Side-chain substitutions in a minibinder against an MftR C-terminal domain

The site on the MftR C-terminal domain-containing protein from Pseudonocardia posed a problem of mixed chemistry: a binder had to cover a largely hydrophobic, mostly helical surface while accommodating the charged groups around it. The binding outcomes below, like the structures, came from computational prediction and were not measured.

Target sequence: MLLARLRVDIGTVEVTFRETPAAVPLAELLTRAVDAVVADPAAFGRFADVVLAVPPLRALYLGMLADFEDALRGLIGHRLRIPPEGERARLLAAAAVAGYRVGLEAWMTMEPRPDLGHVLRRTVTALVEPLTRAPSE

Starting binder, 68 residues: SDKIEAAAVLLYLYMKKSDSDDSEAKVREVLSQMSPSDQAQVLEALFEIAEDNGDEEAVEVVREVASD

A model of the two together, with the target as the first chain:
Amino acid sequence: MLLARLRVDIGTVEVTFRETPAAVPLAELLTRAVDAVVADPAAFGRFADVVLAVPPLRALYLGMLADFEDALRGLIGHRLRIPPEGERARLLAAAAVAGYRVGLEAWMTMEPRPDLGHVLRRTVTALVEPLTRAPSE
Amino acid sequence: SDKIEAAAVLLYLYMKKSDSDDSEAKVREVLSQMSPSDQAQVLEALFEIAEDNGDEEAVEVVREVASD
């Protein structure tokens, strides 16, 4: 059962944070996390098609994204050594989740559909990378 | 079907991040919005996933919901 083997949870992202060298920029780390979550793009796409089309499942999914954003904010704060409750950690986590959500939704409407991993990496990077270039850089 | 499998997988992912009371409530909430046949099939699939992962707490939540 391919769908039963999908690991779309914070644990997968936590492993990526722990295993990625500190020198790797956050935007690149997050694209590695996307790759880990979408390890089987075909199975993931079928899962997403159903989840987003069935109202009670879509509602559950959106709630889980909000919880995921909170957890991701903590991971980002720890990695960057910034306050997890601060504006910067909140902006980076929100941008990552927004990039993921919008990228997935856009991909679902495309004809023909391109590689899902490519789309998600592009939209996550597009929103996150500018925020990592803080004025103090 | 893909709907049954997707529902079971998503509910299990929710259950892994939640305590047993929150898990039971959410499972009941989502299932109440599905047909009785779909509810039975989702519970069966969810039970199998919980067992395959050795998740005894999840198994007990599924049993509690199924006892209705």
């Amino acid at each position: 059962m391919l769908l039963a083997r999908l690991r779309v949870d914070i644990g997968t992202v936590e492993v990526t944070f722990r295993e990625t060298p500190a020198a790797v920029p956050l935007a690149e780390l997050l694209t590695r996390a996307v790759d880990a979550v979408v390890a089987d793009p075909a199975a993931f796409g079928r899962f997403a098609d159903v989840v987003l089309a069935v109202p009670p499942l879509r509602a559950l999914y959106l709630g889980m994204l909000a919880d995921f954003e909170d957890a991701l904010r903590g991971l980002i704060g720890h990695r960057l050594r910034i306050p997890p409750e601060g504006e910067r950690a909140r902006l980076l986590a929100a941008a990552a989740v927004a990039g993921y959500r919008v990228g997935l939704e856009a991909w679902m409407t495309m004809e023909p559909r391109p590689d899902l991993g490519h789309v998600l990496r592009r939209t996550v990077t597009a929103l996150v990378e500018p925020l990592t270039r803080a004025p103090s850089e | 079907s893909d709907k049954i499998e997707a529902a079971a997988v998503l509910l299990y992912l929710y259950m892994k991040k939640s305590d047993s009371d929150d898990s039971e409530a959410k499972v009941r909430e989502v299932l109440s919005q599905m047909s009785p046949s779909d509810q039975a099939q989702v519970l069966e699939a969810l039970f199998e996933i919980a067992e395959d992962n050795g998740d005894e707490e999840a198994v007990e939540v599924v049993r509690e919901v199924a006892s209705d």

In the starting model, the binder's first helix made most of the contacts, lying across target L3, F47, V50, L57, L60 and M64. Every substitution below was made in the binder, and each variant was built from and compared with the current lead, initially this starting design.

1. Under K3→A + L13→Y + Q33→A, the interface was predicted to weaken. Binder Y13 left target V8 for D9, M64 and F68 and hydrogen-bonded to target D67. Both alanines, however, withdrew contact: position 3 lost target V54, and position 33 lost target P56. Binder L11 and K26 also left target L60. These losses may have outweighed the tyrosine's gains, and the variant was dropped.

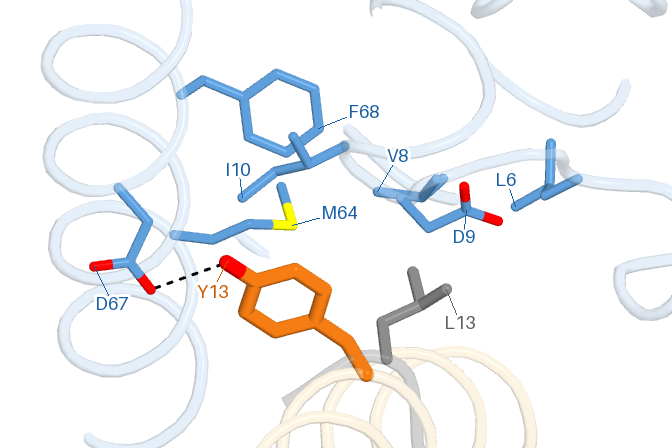
L13→Y beside target V8, D9, M64, D67 and F68, with the old side chain gray, the new one orange and target residues blue. Here and below, any dashes link polar atoms that lie close in one sampled model; the text counts only contacts that most of the models share.

2. With L13→Y + F47→G + A50→L, the expected result was essentially no change in binding. Binder Y13 again reached target M64 and F68 and hydrogen-bonded to D67, while binder positions 47 and 50, in the third helix, lay outside the interface before and after. Binder K16 lost its salt bridge to target D9. Gains and losses may have balanced, and the lead stood.

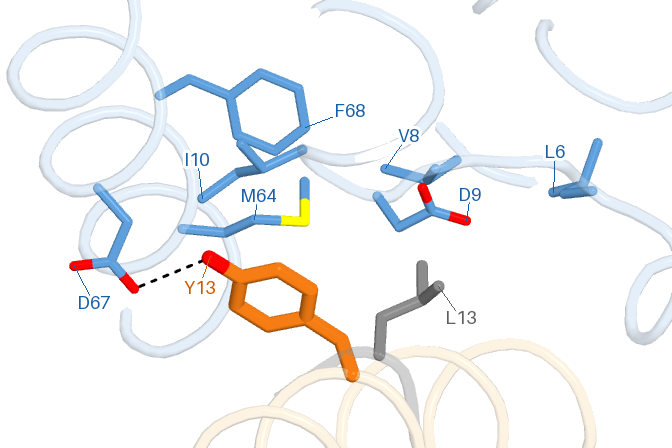
L13→Y with target V8, D9, M64, D67 and F68.

3. A6→S + V9→I + L10→M was classed as reducing predicted affinity and was discarded. Binder I9 added target L2 and L6, but M10 lost the contacts that leucine had made with target F47 and Y61. Binder S6 stayed against target F47 and V50, bringing a hydroxyl to a nonpolar patch. Either the looser central packing or that polarity could have been responsible.

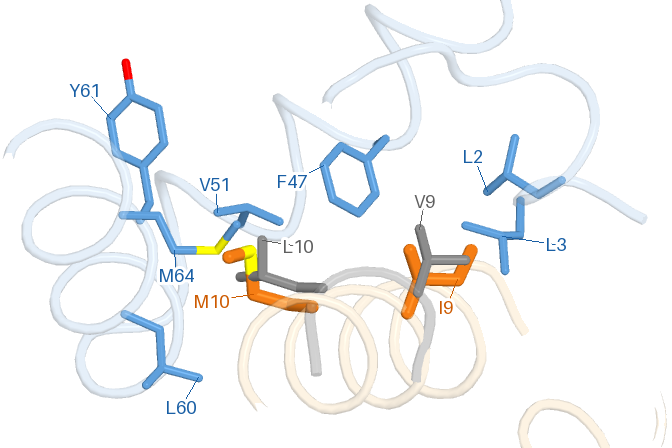
L10→M and V9→I with target L2, L3, F47, V51, L60, Y61 and M64.

4. Relative to the current lead, K16→H probably bound worse in the model and was not kept. Lysine, on the first helix, had formed a salt bridge with target D9, whereas the shorter, mostly neutral histidine made no lasting contact. Binder L13 also left target V8, and binder E5 lost its hydrogen bond to the target L3 backbone. The charge pair plausibly helped steady this arrangement.

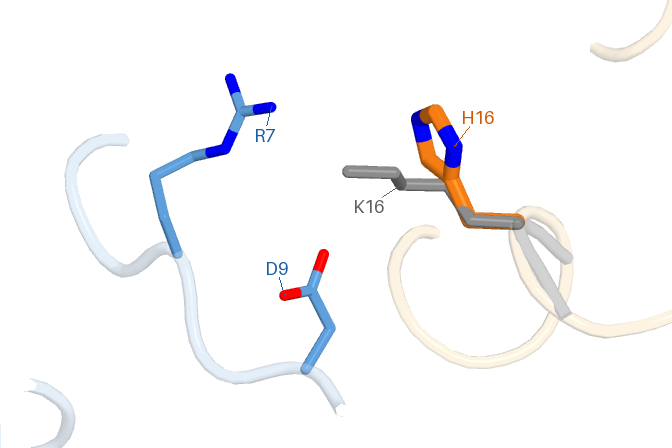
K16→H near target R7 and D9.

5. Under A6→D + L13→I + Q33→K, the modelled interface became far weaker, and the variant was dropped. It could not be placed reliably on the target, so its new contacts were unknown. Binder A6 had sat against target F47 and V50, where a carboxylate would be costly to bury, although the changes facing target V8 and P56 could also have contributed.

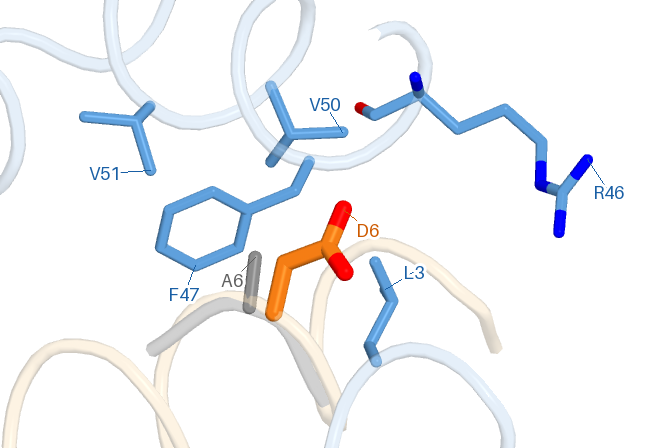
A6→D laid onto the earlier design's pose, with target L3, R46, F47, V50 and V51.

6. With K16→F, the predicted result was a large loss of binding, and lysine was retained. Phenylalanine could not pair with target D9 and found no other steady partner. The contacts lost were the same as with histidine, so they did not explain the greater penalty.

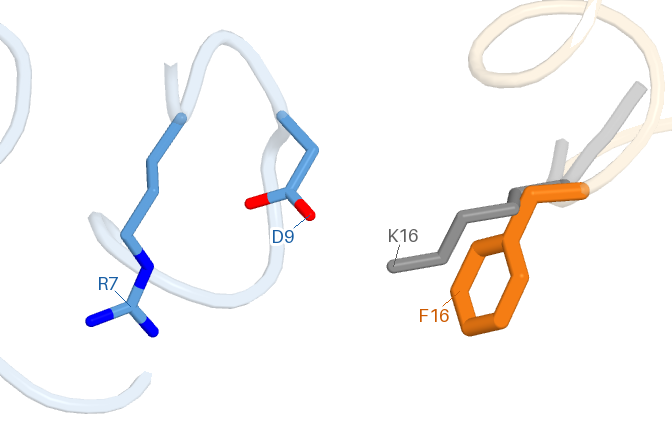
K16→F near target R7 and D9.

7. V9→M + L11→I + Y14→M was classed as sharply reducing predicted affinity and was discarded. No dependable binding geometry emerged. In the lead, binder V9 had touched target L3 and F47, L11 had touched target L60, and Y14 had covered target L60 and M64. All the replacements were hydrophobic, suggesting that shape mattered as well as nonpolar character.

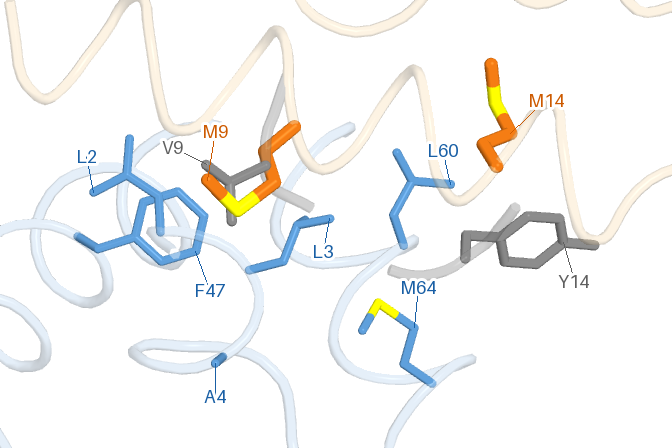
V9→M and Y14→M with target L3, F47, L60 and M64.

8. Relative to the current lead, D2→N + E5→P + L13→M was expected to bind far worse and was not kept. Its position on the target was unresolved. Binder E5 had met target M1 and L3 and hydrogen-bonded to the L3 backbone. Proline could not supply that side-chain bond and might have distorted the helix, but its effect was not separable from the changes near target R46 and V8.

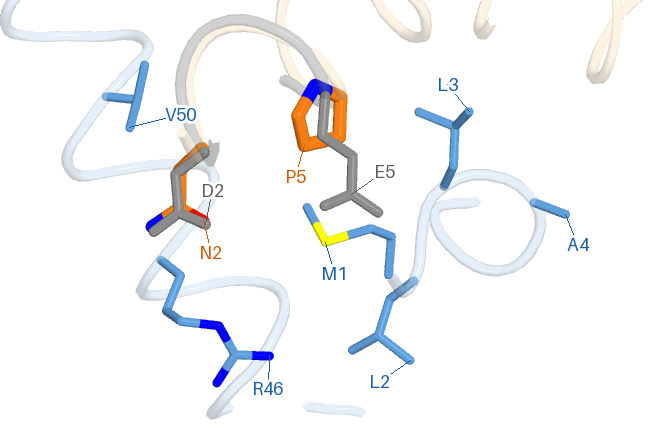
E5→P and D2→N with target M1, L2, L3, R46 and V50.

9. Under V9→I + L10→R + K16→L, the computed interface became far weaker, and the variant was dropped. The model found no convincing placement. Binder L10 had occupied a hydrophobic pocket formed by target F47, V51, L57, L60, Y61 and M64, a poor setting for a charged arginine. Removing the lysine that paired with target D9 may have added to the loss.

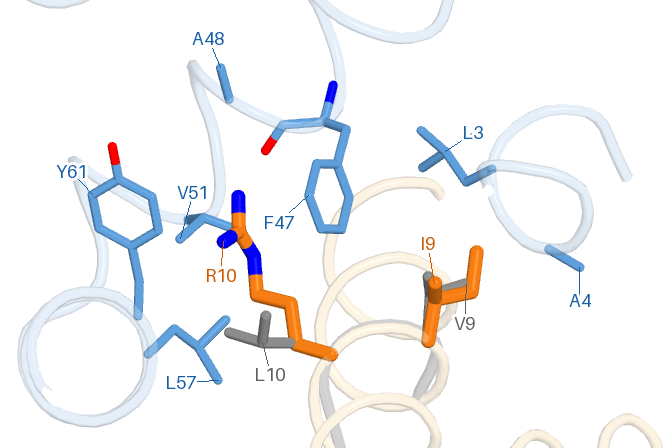
L10→R and V9→I laid onto the earlier design's pose, with target L3, F47, V51, L57 and Y61.

10. With E5→D + V9→F + L13→Y, the predicted result was an improvement in binding, and this variant became the current lead. Binder F9 kept target L3 and F47 and extended to L6 and V8. Binder Y13 moved from target V8 to M64 and hydrogen-bonded to D67, while binder D5 lay against target L2 and L3 without the former backbone hydrogen bond. The rings plausibly covered the hydrophobic surface more fully, though no substitution was isolated. The salt bridge from binder K16 to target D9 disappeared, so it was not indispensable.

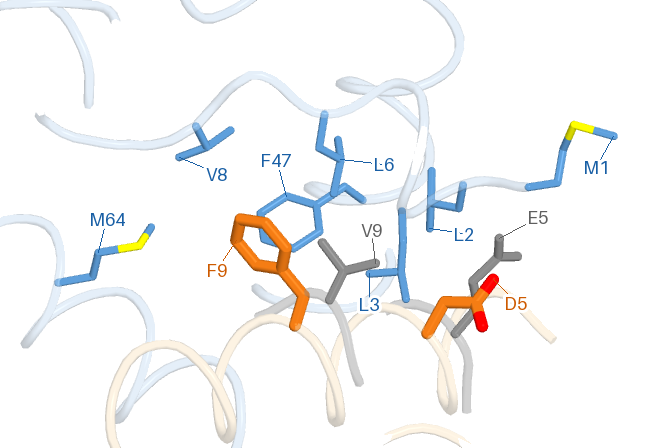
V9→F and E5→D with target L2, L3, L6, V8 and F47.

11. D55→N was classed as enhancing predicted affinity and was carried into the current lead. This binder loop position made no persistent target contact as either residue, although binder K17 regained packing against target D67. Removing a negative charge may have acted indirectly, but the contacts did not establish a cause.

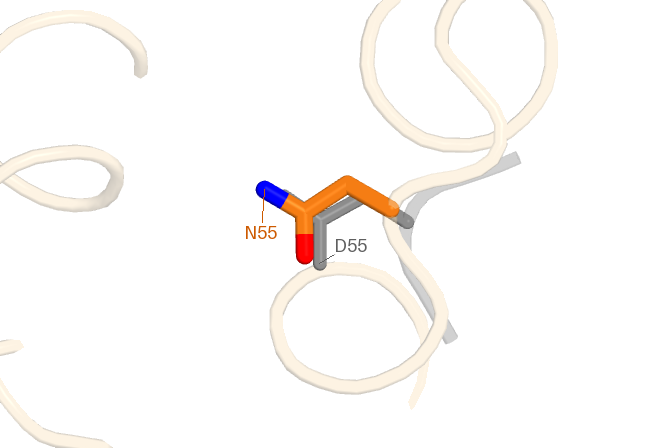
D55→N, with no target residue close enough to be drawn.

12. Relative to the current lead, K3→A probably bound worse in the model, and lysine was kept. Both residues touched target V50, so the contacts offered no clear explanation. Lysine's longer aliphatic stem, or its charge, may have contributed something that alanine lacked.

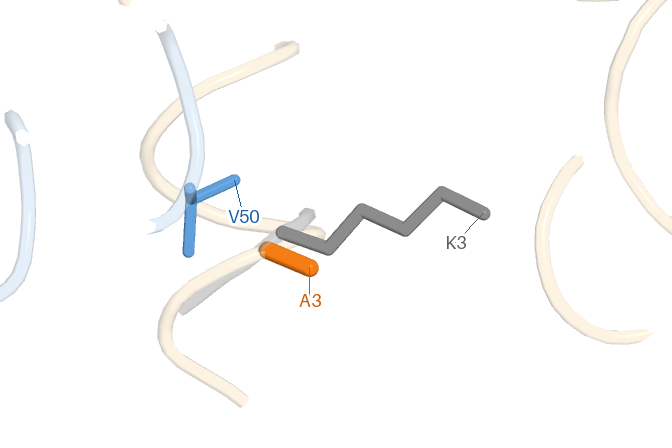
K3→A beside target V50.

13. Under D2→N + D5→E + K26→Q, the interface was predicted to weaken, and the variant was dropped. In the lead, binder D2 had formed a salt bridge with target R46, which neutral asparagine only grazed. Binder E5 gained a hydrogen bond to the target L2 backbone, and Q26 stayed against target L60. The lost charge pair was a plausible cause, although binder L10 also lost target Y61.

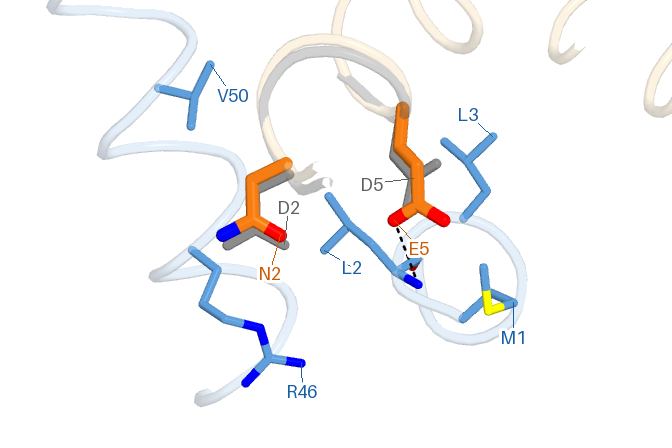
D5→E and D2→N with target L2, L3, R46 and V50.

14. With K26→A, the expected result was about the same binding, and the lead stood. Alanine gave up this second-helix position's contact with target L60, while binder V30 gained target L57 and binder D5 hydrogen-bonded to the target L2 backbone. The lysine contact therefore appeared minor or readily compensated.

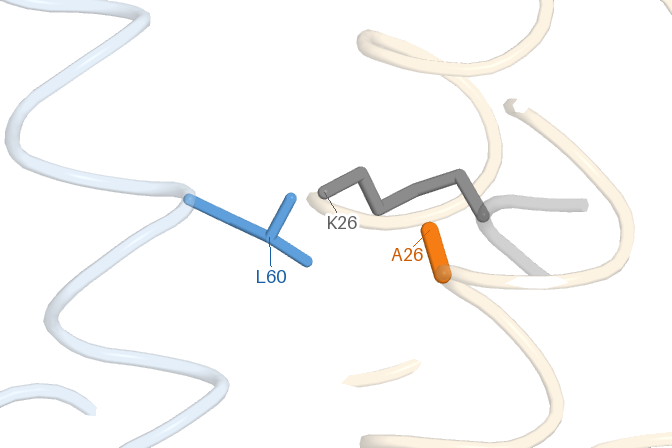
K26→A beside target L60.

15. A6→P + F9→Y + Y14→R was classed as sharply reducing predicted affinity and was discarded. Binder Y9 kept target L3 and reached R7 but lost L6, V8 and F47, as though its hydroxyl suited that nonpolar patch poorly. Binder P6 still touched target F47 and V50 but may have strained the helix, and binder R14 brought a charge beside target L60. Any of these could have contributed.

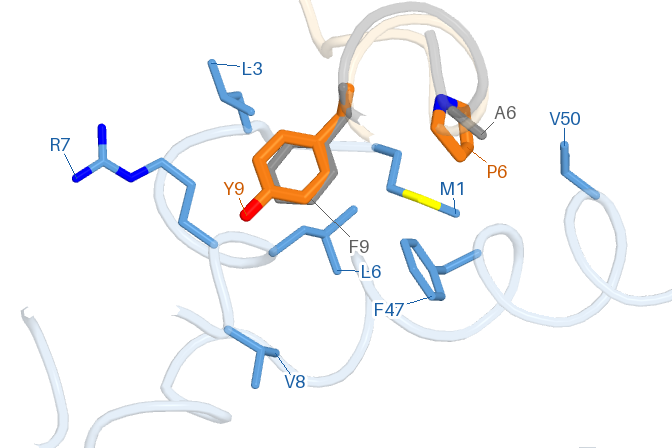
F9→Y and A6→P with target L3, L6, R7, V8, F47 and V50.

16. Relative to the current lead, A7→G was expected to bind worse and was not kept. The alanine methyl had rested against target L57, which glycine scarcely reached. Lost packing and a more flexible first helix were both plausible causes.

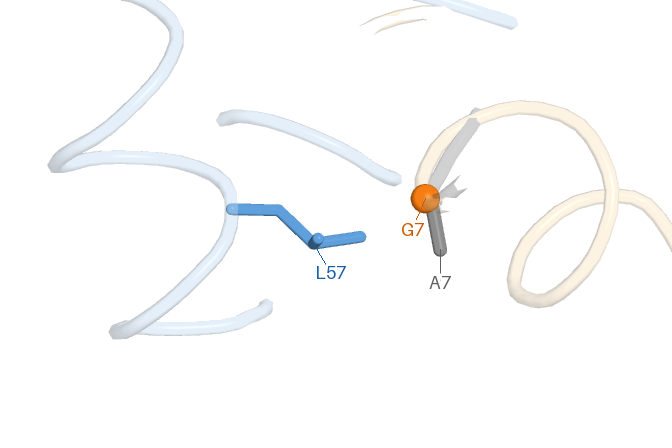
A7→G beside target L57.

The best design overall was variant 11, carrying E5→D + V9→F + L13→Y + D55→N. It was predicted to bind far better than the starting design, with a confidently modelled interface.

Final binder sequence: SDKIDAAAFLLYYYMKKSDSDDSEAKVREVLSQMSPSDQAQVLEALFEIAEDNGNEEAVEVVREVASD

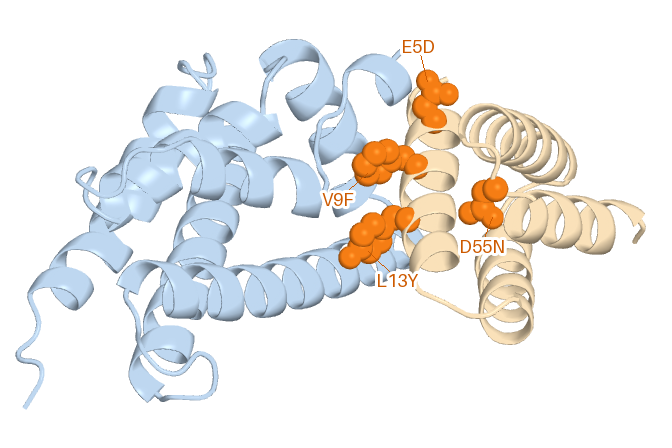
The final complex, with the target pale blue, the binder pale orange and the side chains that differ from the start as orange spheres.

The predictions favored a binder whose first helix presented closely fitted nonpolar side chains. Binder L10 filled the central pocket, alanines at 6 and 7 fitted against target F47, V50 and L57, and binder L11 and Y14 covered target L60. Phenylalanine at 9, spanning target L3, L6, V8 and F47, was favored in combination with aspartate at 5 and a tyrosine at 13 that hydrogen-bonded to target D67. At the edges, binder D2 and K17 paired with target R46 and D67, and lysine was preferred to alanine at 3. Away from the interface, asparagine was preferred to aspartate at 55.

The predictions disfavored glycine at binder position 7 and, in the starting background, histidine or phenylalanine at 16. Charges facing the hydrophobic surface, prolines in the first helix, tyrosine at 9 and a neutral residue at 2 also appeared best avoided, although each was tested only alongside other substitutions.